Designing a minibinder for the NADH dehydrogenase 24 kDa subunit

A phenylalanine stands out from a helix of the target, the NADH dehydrogenase (ubiquinone) 24 kDa subunit from Eubacteriales, offering a binder a broad, nonpolar ring. All structures and binding effects described here are computed predictions, and none was measured.

Target sequence: MGDKCKCHSQLSAELLSQVDKIIEPSSGRSGNLIQVLHRVQELVGYLPREVQVRVAEGLNVPLSIVYGVVSFYSFFNVLPKGKHTINVCTGTACYVRGAKQLINNIQDQLDIKTGGTTSDGQFSLGMVRCVGACGLGPVVTINEDVHAQVRPEKIDGILAKYSKE

Starting binder, 63 residues: SNEFMKRMIYLMDRLLVMMMENAGKDPDEVRRRFVEIVEGTTEVEKEILRRFAKVIGEAMANQ

The predicted pose of the binder on its target:
């Protein structure tokens, strides 16, 4: 079966112990979820599933809610963070207007998969459900910049604005 | 900025707690409590928080 939980992470035991120390003061209190996730991301650099599970268990919050928070707020990263974070909106309107094709183009151009970071550390690629500009799809955000009505042939020019920073 | 991020984190945590505590209650009452929590935010910030609430509501329905 290919769905086993991995009990050993790529994160060191020392780092995970520090994550637990951030969680412990808020143990059992869901009112600090986003604050804890923020502090954990500052420590770890990103929020992998193993960390999300630890936070969910420590605060007694369903993992689906933790994932919803992490997936919604583009500041959170589920993979090692590149200098620039690219998110493609995959909400229904953007999907219909070609978000999958846009994701494929970006993956090919940067030689990464969704969830990956380029080897030079410049870009990370992710997907989000909604970025607040649903009527103008396909929408791509890079950091806090919103790019609307993005066609695949335009993405090269858009990414070039960030690659020299 | 750092202050904007801290305020949004605070509001999202408050909103999350309100939604979890009021799961299954009258939608009009939940909406009124949402308005109380986001009082003083800009319209852009309110729209972001409304979309956050929708994601959380869907996550609650799936658990």
């Amino acid at each position: 079966m290919g769905d086993k939980c991995k009990c050993h992470s790529q994160l060191s035991a020392e780092l995970l112990s520090q994550v637990d120390k951030i969680i412990e003061p808020s143990s059992g209190r869901s009112g600090n979820l986003i604050q804890v996730l923020h502090r954990v991301q500052e420590l770890v650099g990103y929020l992998p599933r193993e960390v999300q599970v630890r936070v969910a268990e420590g605060l007694n919050v369903p993992l689906s809610i933790v994932y919803g928070v992490v997936s919604f707020y583009s500041f959170f990263n589920v993979l090692p963070k590149g200098k620039h974070t690219i998110n493609v909106c995959t909400g229904t309107a953007c999907y219909v207007r070609g978000a999958k094709q846009l994701i494929n183009n970006i993956q090919d151009q940067l030689d990464i998969k969704t969830g990956g970071t380029t080897s030079d550390g410049q870009f990370s690629l992710g997907m989000v459900r909604c970025v607040g500009a649903c009527g103008l799809g396909p929408v791509v955000t890079i950091n806090e910049d919103v790019h609307a009505q993005v066609r695949p042939e335009k993405i090269d020019g858009i990414l070039a604005k960030y690659s020299k920073e | 900025s750092n202050e904007f991020m801290k305020r949004m984190i605070y509001l999202m945590d408050r909103l999350l707690v309100m939604m979890m505590e009021n799961a299954g209650k009258d939608p009009d009452e939940v909406r009124r409590r949402f308005v109380e929590i986001v009082e003083g935010t800009t319209e852009v910030e309110k729209e972001i928080l409304r979309r956050f609430a929708k994601v959380i509501g869907e996550a609650m329905a799936n658990q």

That ring is the target's F72, which lies in a hydrophobic patch with L33, I34, I65 and V69. The binder covers the patch with helices 1 and 3. Each mutant is made from the best design so far and compared with it.

The first mutant carries I56V and A59P in helix 3. I56 grazes the target's I65 and V69, while A59 rests on I65 and hydrogen-bonds through its backbone to S64. The pair is predicted to diminish binding, and no reliable complex emerges. Proline lacks a backbone NH and may distort the helix where it meets the target.

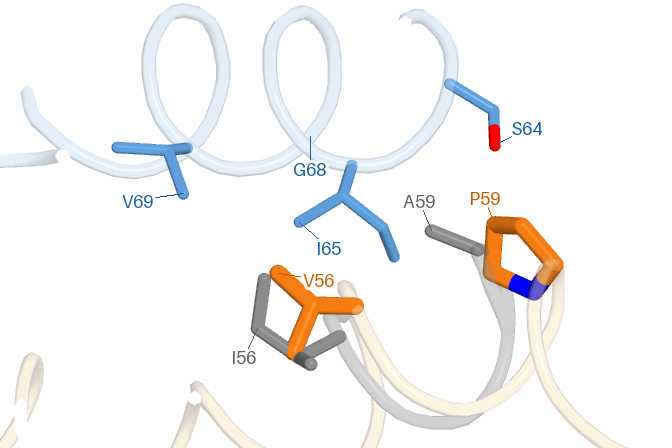
I56V and A59P near the target's S64, I65 and V69, with old side chains gray, new ones orange and target residues blue. Each close-up shows one of several predicted models, with close polar atoms joined by dashes; a bond that most other predictions lack is treated as absent in the text.

M12V and M20S shorten two helix 1 methionines, which touch the target's I34 and F72, and S30 and I65, respectively. This mutant is predicted to bind far more weakly, with no dependable placement. The smaller side chains probably leave hydrophobic surface uncovered.

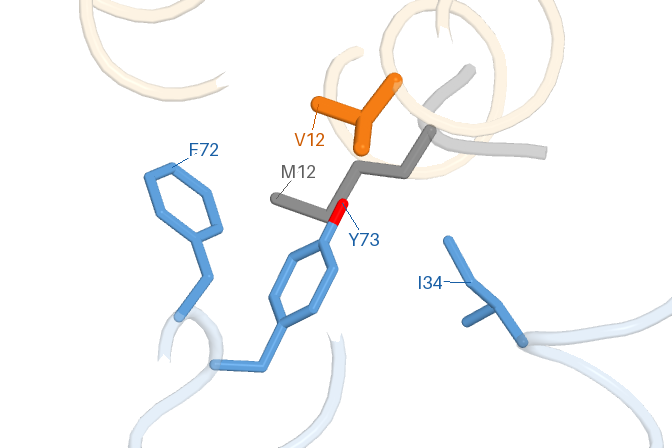
M12V beside the target's I34, F72 and Y73.

I56V returns with M5N, replacing a methionine that lies against the target's H38 and F75. Predicted binding is essentially unchanged. N5 only brushes the target's Y73, and V56 makes no lasting contact. M5 seems dispensable, and the tolerance of I56V points to A59P as the earlier problem.

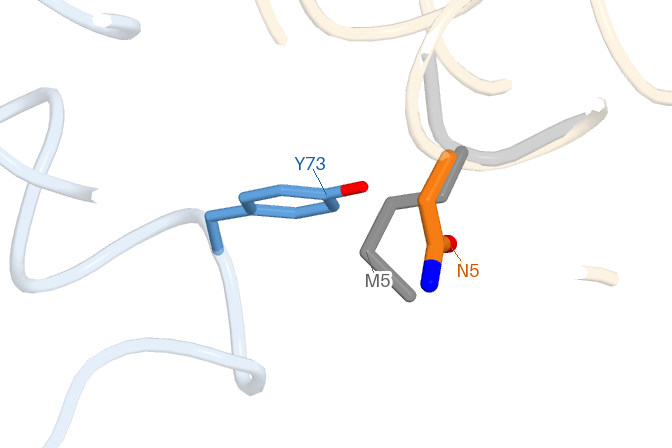
M5N near the target's Y73, with the old binder overlaid on the new pose.

R51Q and V55Q alter two residues that lean on the target's F72, with V55 also touching G68. The mutant comes out level in silico. Both glutamines still meet F72, and Q55 hydrogen-bonds to the target's S71, R129 and G68 backbone. These bonds may merely repay the cost of shedding water.

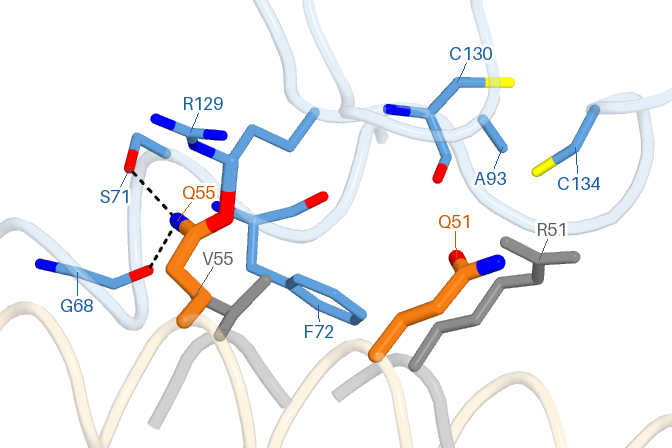
R51Q and V55Q around the target's G68, S71, F72 and R129.

Next come L16R and F52W. L16 sits against the target's L33 and I65, and F52 against I34, V69 and F72. The combination is computed to be strongly unfavorable, and its position on the target is uncertain. A buried charge, an oversized ring or both could be responsible.

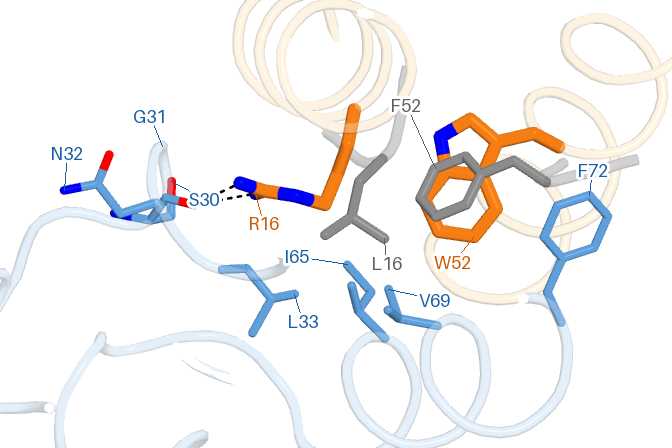
L16R and F52W facing the target's L33, I65, V69 and F72.

D13S is paired with R51V, another change beside the target's F72. D13 nestles against the target's G31, N32 and I34 and hydrogen-bonds to the backbone of L33, I34 and Q35. The mutant underperforms badly in silico and yields no trustworthy pose. Those three residues begin a helix, where free NH groups suit a carboxylate. Serine probably cannot replace that cap, though R51V may contribute.

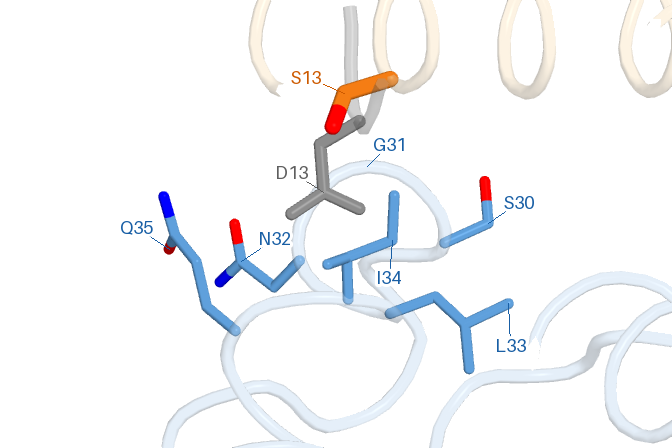
D13S at the target's G31 to Q35 segment.

M5E changes the methionine by the target's H38 and F75, while E39G changes a loop residue with no stable target contact. The computed effect is negligible. E5 stays against F75 and G39 makes no contact, so position 5 again appears forgiving.

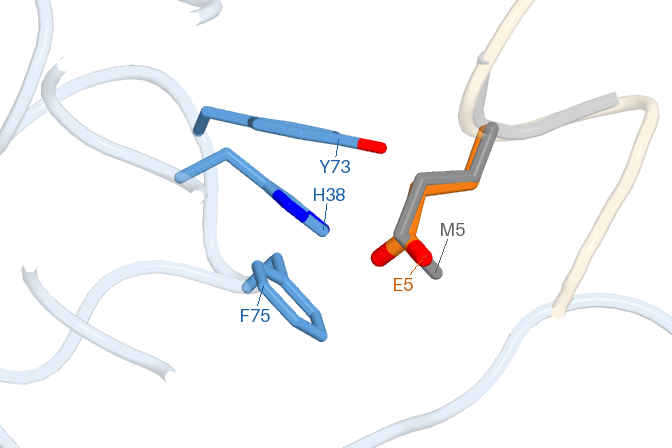
M5E near the target's H38, Y73 and F75, with the old binder overlaid on the new pose.

F52K replaces the ring among the target's I34, V69 and F72, and Q63M replaces the terminal residue touching P62. Together they are predicted to diminish binding sharply, leaving no credible complex. Lysine's charge in a hydrophobic patch is the likelier cause.

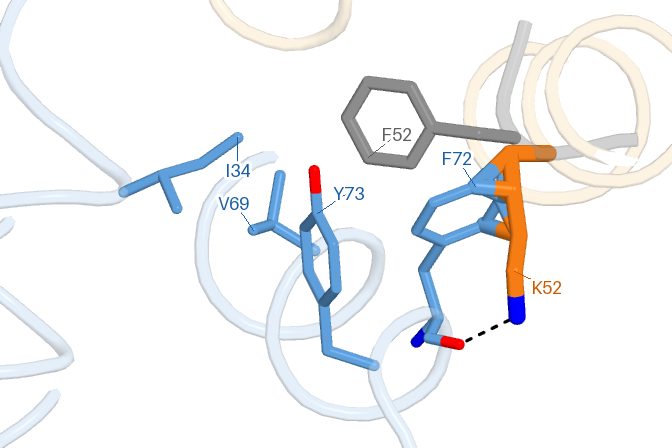
F52K among the target's I34, V69, F72 and Y73.

L16M and M20Y change neighbors that share the target's I65 and also touch L33 and S30, respectively. The result is far inferior by the score, and the binder cannot be placed with confidence. Both replacements are largely nonpolar, so shape may matter here as well as hydrophobicity.

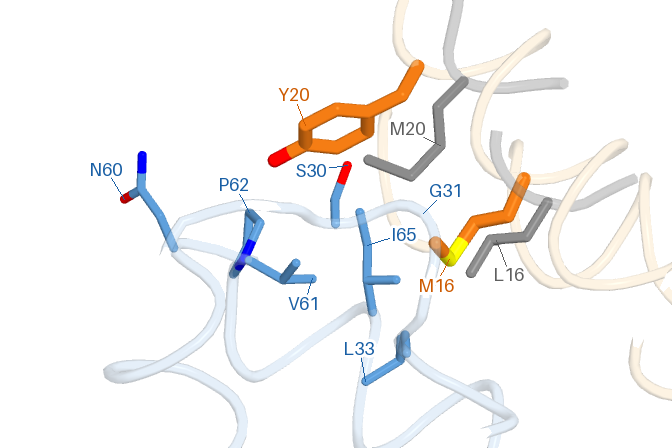
L16M and M20Y near the target's S30, L33 and I65.

R51H and F52L change two residues bearing on the target's F72, with F52 also reaching I34 and V69. Predicted binding holds about steady, yet the interface rearranges. H51 touches F72 and C130, while L52 and the binder's I48 pack against Y73 and form backbone hydrogen bonds with it. The binder's M12 trades F72 for Y73, and its L16 and M60 leave I65. Gains and losses apparently cancel.

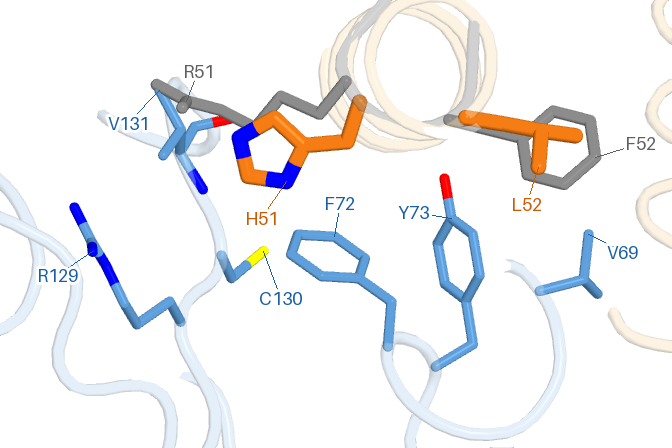
R51H and F52L near the target's F72, Y73 and C130, with the old binder overlaid on the new pose.

I9Q replaces an isoleucine lying against the target's I34, Q35 and H38, and E58Y changes a residue without a regular partner. The mutant is predicted to bind more weakly, and its pose is unresolved. Polar glutamine may cover I34 poorly.

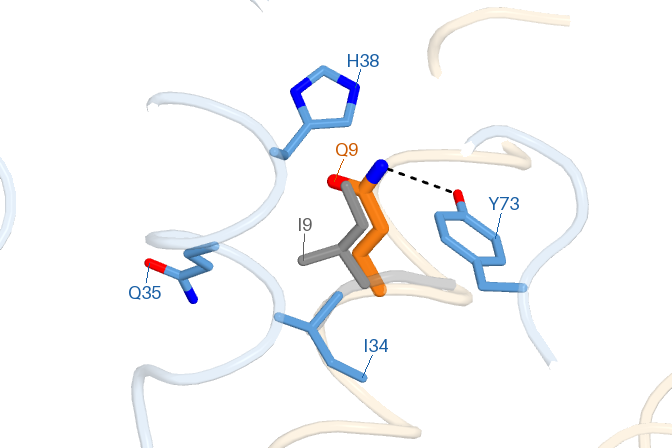
I9Q beside the target's I34, Q35 and H38.

L16N and R51F change the leucine on the target's L33 and I65 and the arginine on F72. The pair is computed to be highly unfavorable, with no convincing bound arrangement. Position 51 has accepted other residues, so suspicion falls on the polar asparagine, although leucine is never replaced alone.

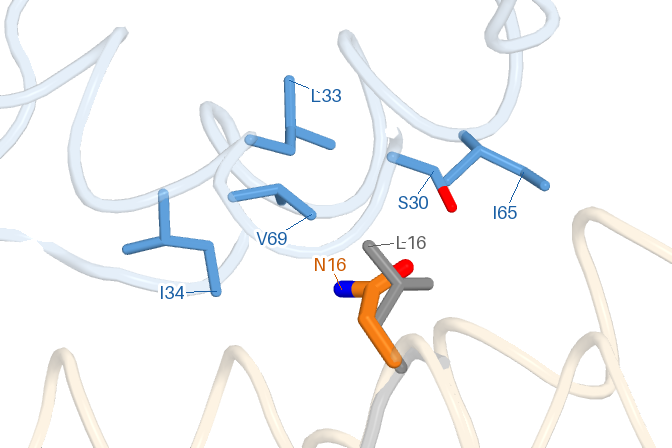
L16N near the target's L33, I34 and I65, with the mutant overlaid on the earlier design's pose.

M5E, at the position facing the target's H38 and F75, now joins V17E, whose valine skims S30 and G31. This mutant is predicted to boost binding greatly, and both mutations are kept. E5 hydrogen-bonds to the target's Y73, E17 settles against G31, and the binder's R14 gains a hydrogen bond to the G31 backbone. Since M5E made little difference alongside E39G, V17E is the likelier driver, perhaps because glutamate holds R14 in place one helical turn away.

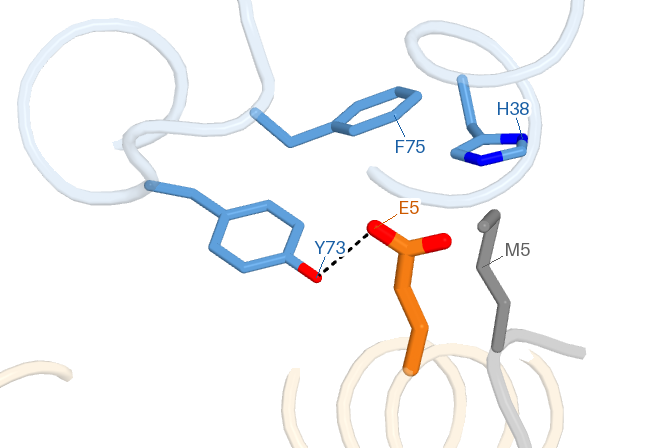
M5E near the target's H38, Y73 and F75.

T41A, in a loop, and K54P, in helix 3, change residues that make no persistent target contact. The mutant outperforms the best design so far in silico and replaces it. Neither new residue engages the target, but the binder's A59 now also packs against S64. The contacts do little to explain the gain, which is surprising with a proline inside a helix.

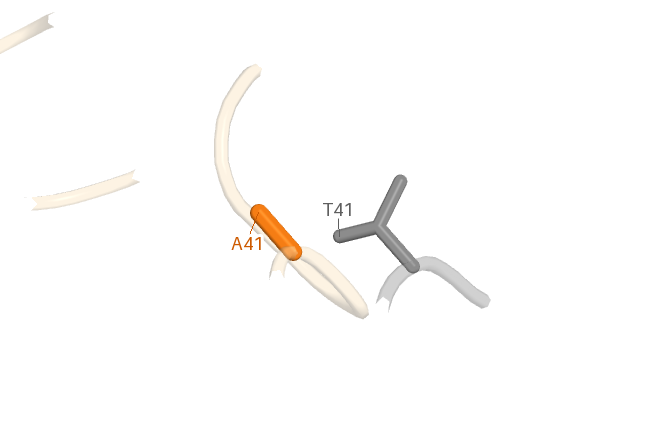
T41A, with no target residue close enough to be drawn.

R14H and E17T alter the two residues meeting the target's G31, one by a hydrogen bond and one by packing. They are predicted to diminish binding. T17 still touches G31, but H14 loses hold of the target, probably because it lacks arginine's reach.

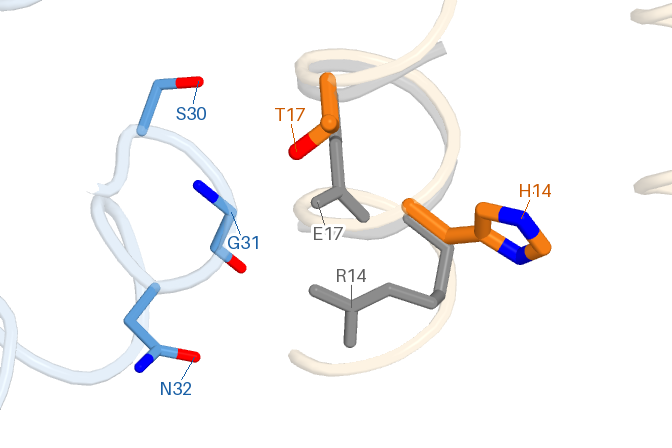
R14H and E17T by the target's S30, G31 and N32.

I37T changes a helix 2 residue that does not engage the target, and I48L changes one resting on the target's F72. The mutant is predicted to bind more tightly and is carried forward. T37 makes no contact, L48 only grazes F72, and the binder's M20 loses a contact with the target's V61. The interface offers no clear explanation, so the benefit may lie within the binder's fold.

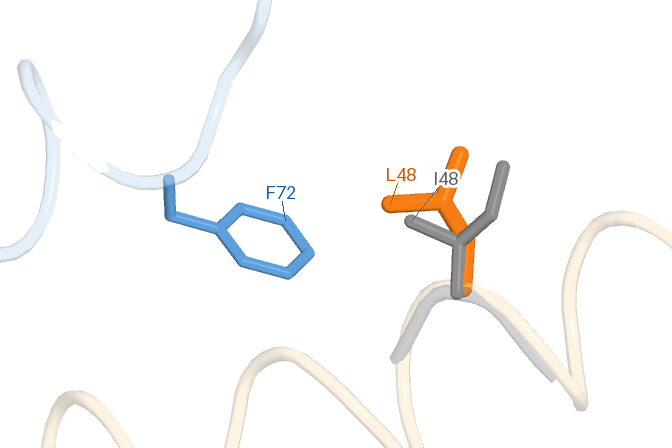
I48L beside the target's F72.

E17V restores valine beside the target's G31, while R51E reverses the charge beside F72. The mutant is far inferior by the score. V17 and E51 keep those contacts, E51 adds a salt bridge to the target's R129, and the binder's L48 also reaches R129. However, the binder's R14 loses its hydrogen bond to G31. This fits the idea that E17 supports R14, though R51E may carry its own cost.

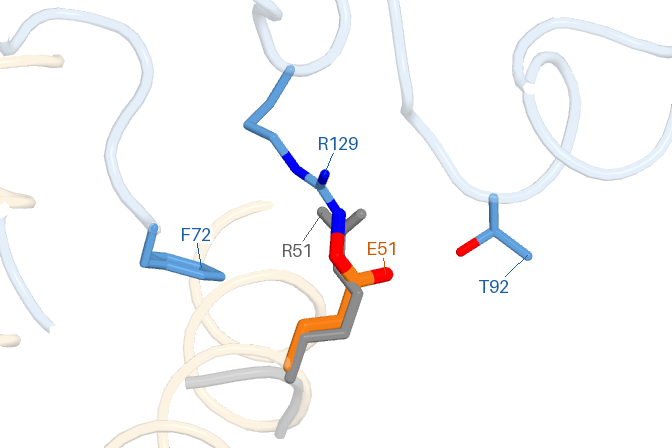
R51E near the target's F72 and R129, with the old binder overlaid on the new pose.

I9F and F52W enlarge the residue on the target's I34, Q35 and H38 and the one now on V69 and F72. Much weaker binding is predicted. F9 keeps I34 and H38 and exchanges Q35 for Y73 and F75, while W52 retains both partners. The contacts alone do not explain the drop, but the larger rings may crowd the interface.

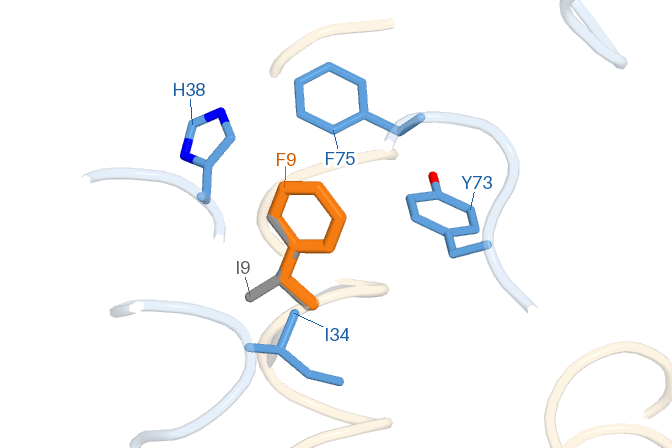
I9F among the target's I34, H38, Y73 and F75, with the old binder overlaid on the new pose.

The best design overall carries M5E, V17E, I37T, T41A, I48L and K54P. It is predicted to bind far more tightly than the starting binder, with a confidently modelled interface.

Final binder: SNEFEKRMIYLMDRLLEMMMENAGKDPDEVRRRFVETVEGATEVEKELLRRFAPVIGEAMANQ

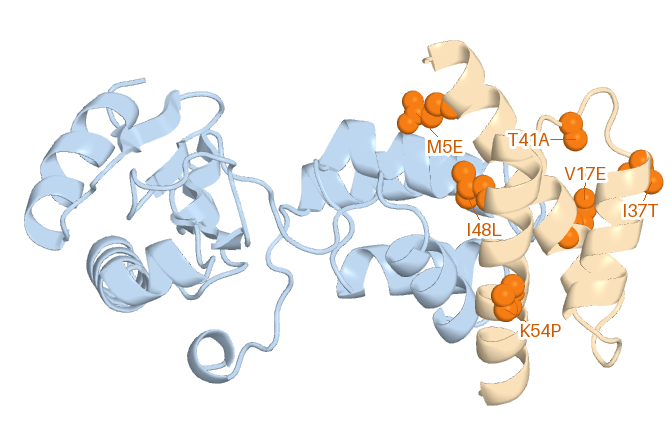
The final complex, with the target pale blue, the binder pale orange and side chains that differ from the start as orange spheres.

The predictions favor a well-fitted nonpolar face, with the binder's I9, M12, L16, M20 and F52 covering the target's L33, I34, I65, V69 and F72. Beside it, they favor aspartate at binder position 13 for the backbone of the target's L33 to Q35, and R14 together with E17 at the target's G31 loop. Binder positions 5, 51 and 55 accept some polar residues, and leucine can serve at 52 with a rearranged interface. Because mutations come in pairs, individual blame remains an inference. Still, the predictions argue against charged, polar or bulkier residues in the central nonpolar face, against shortening its methionines, and against proline at 59.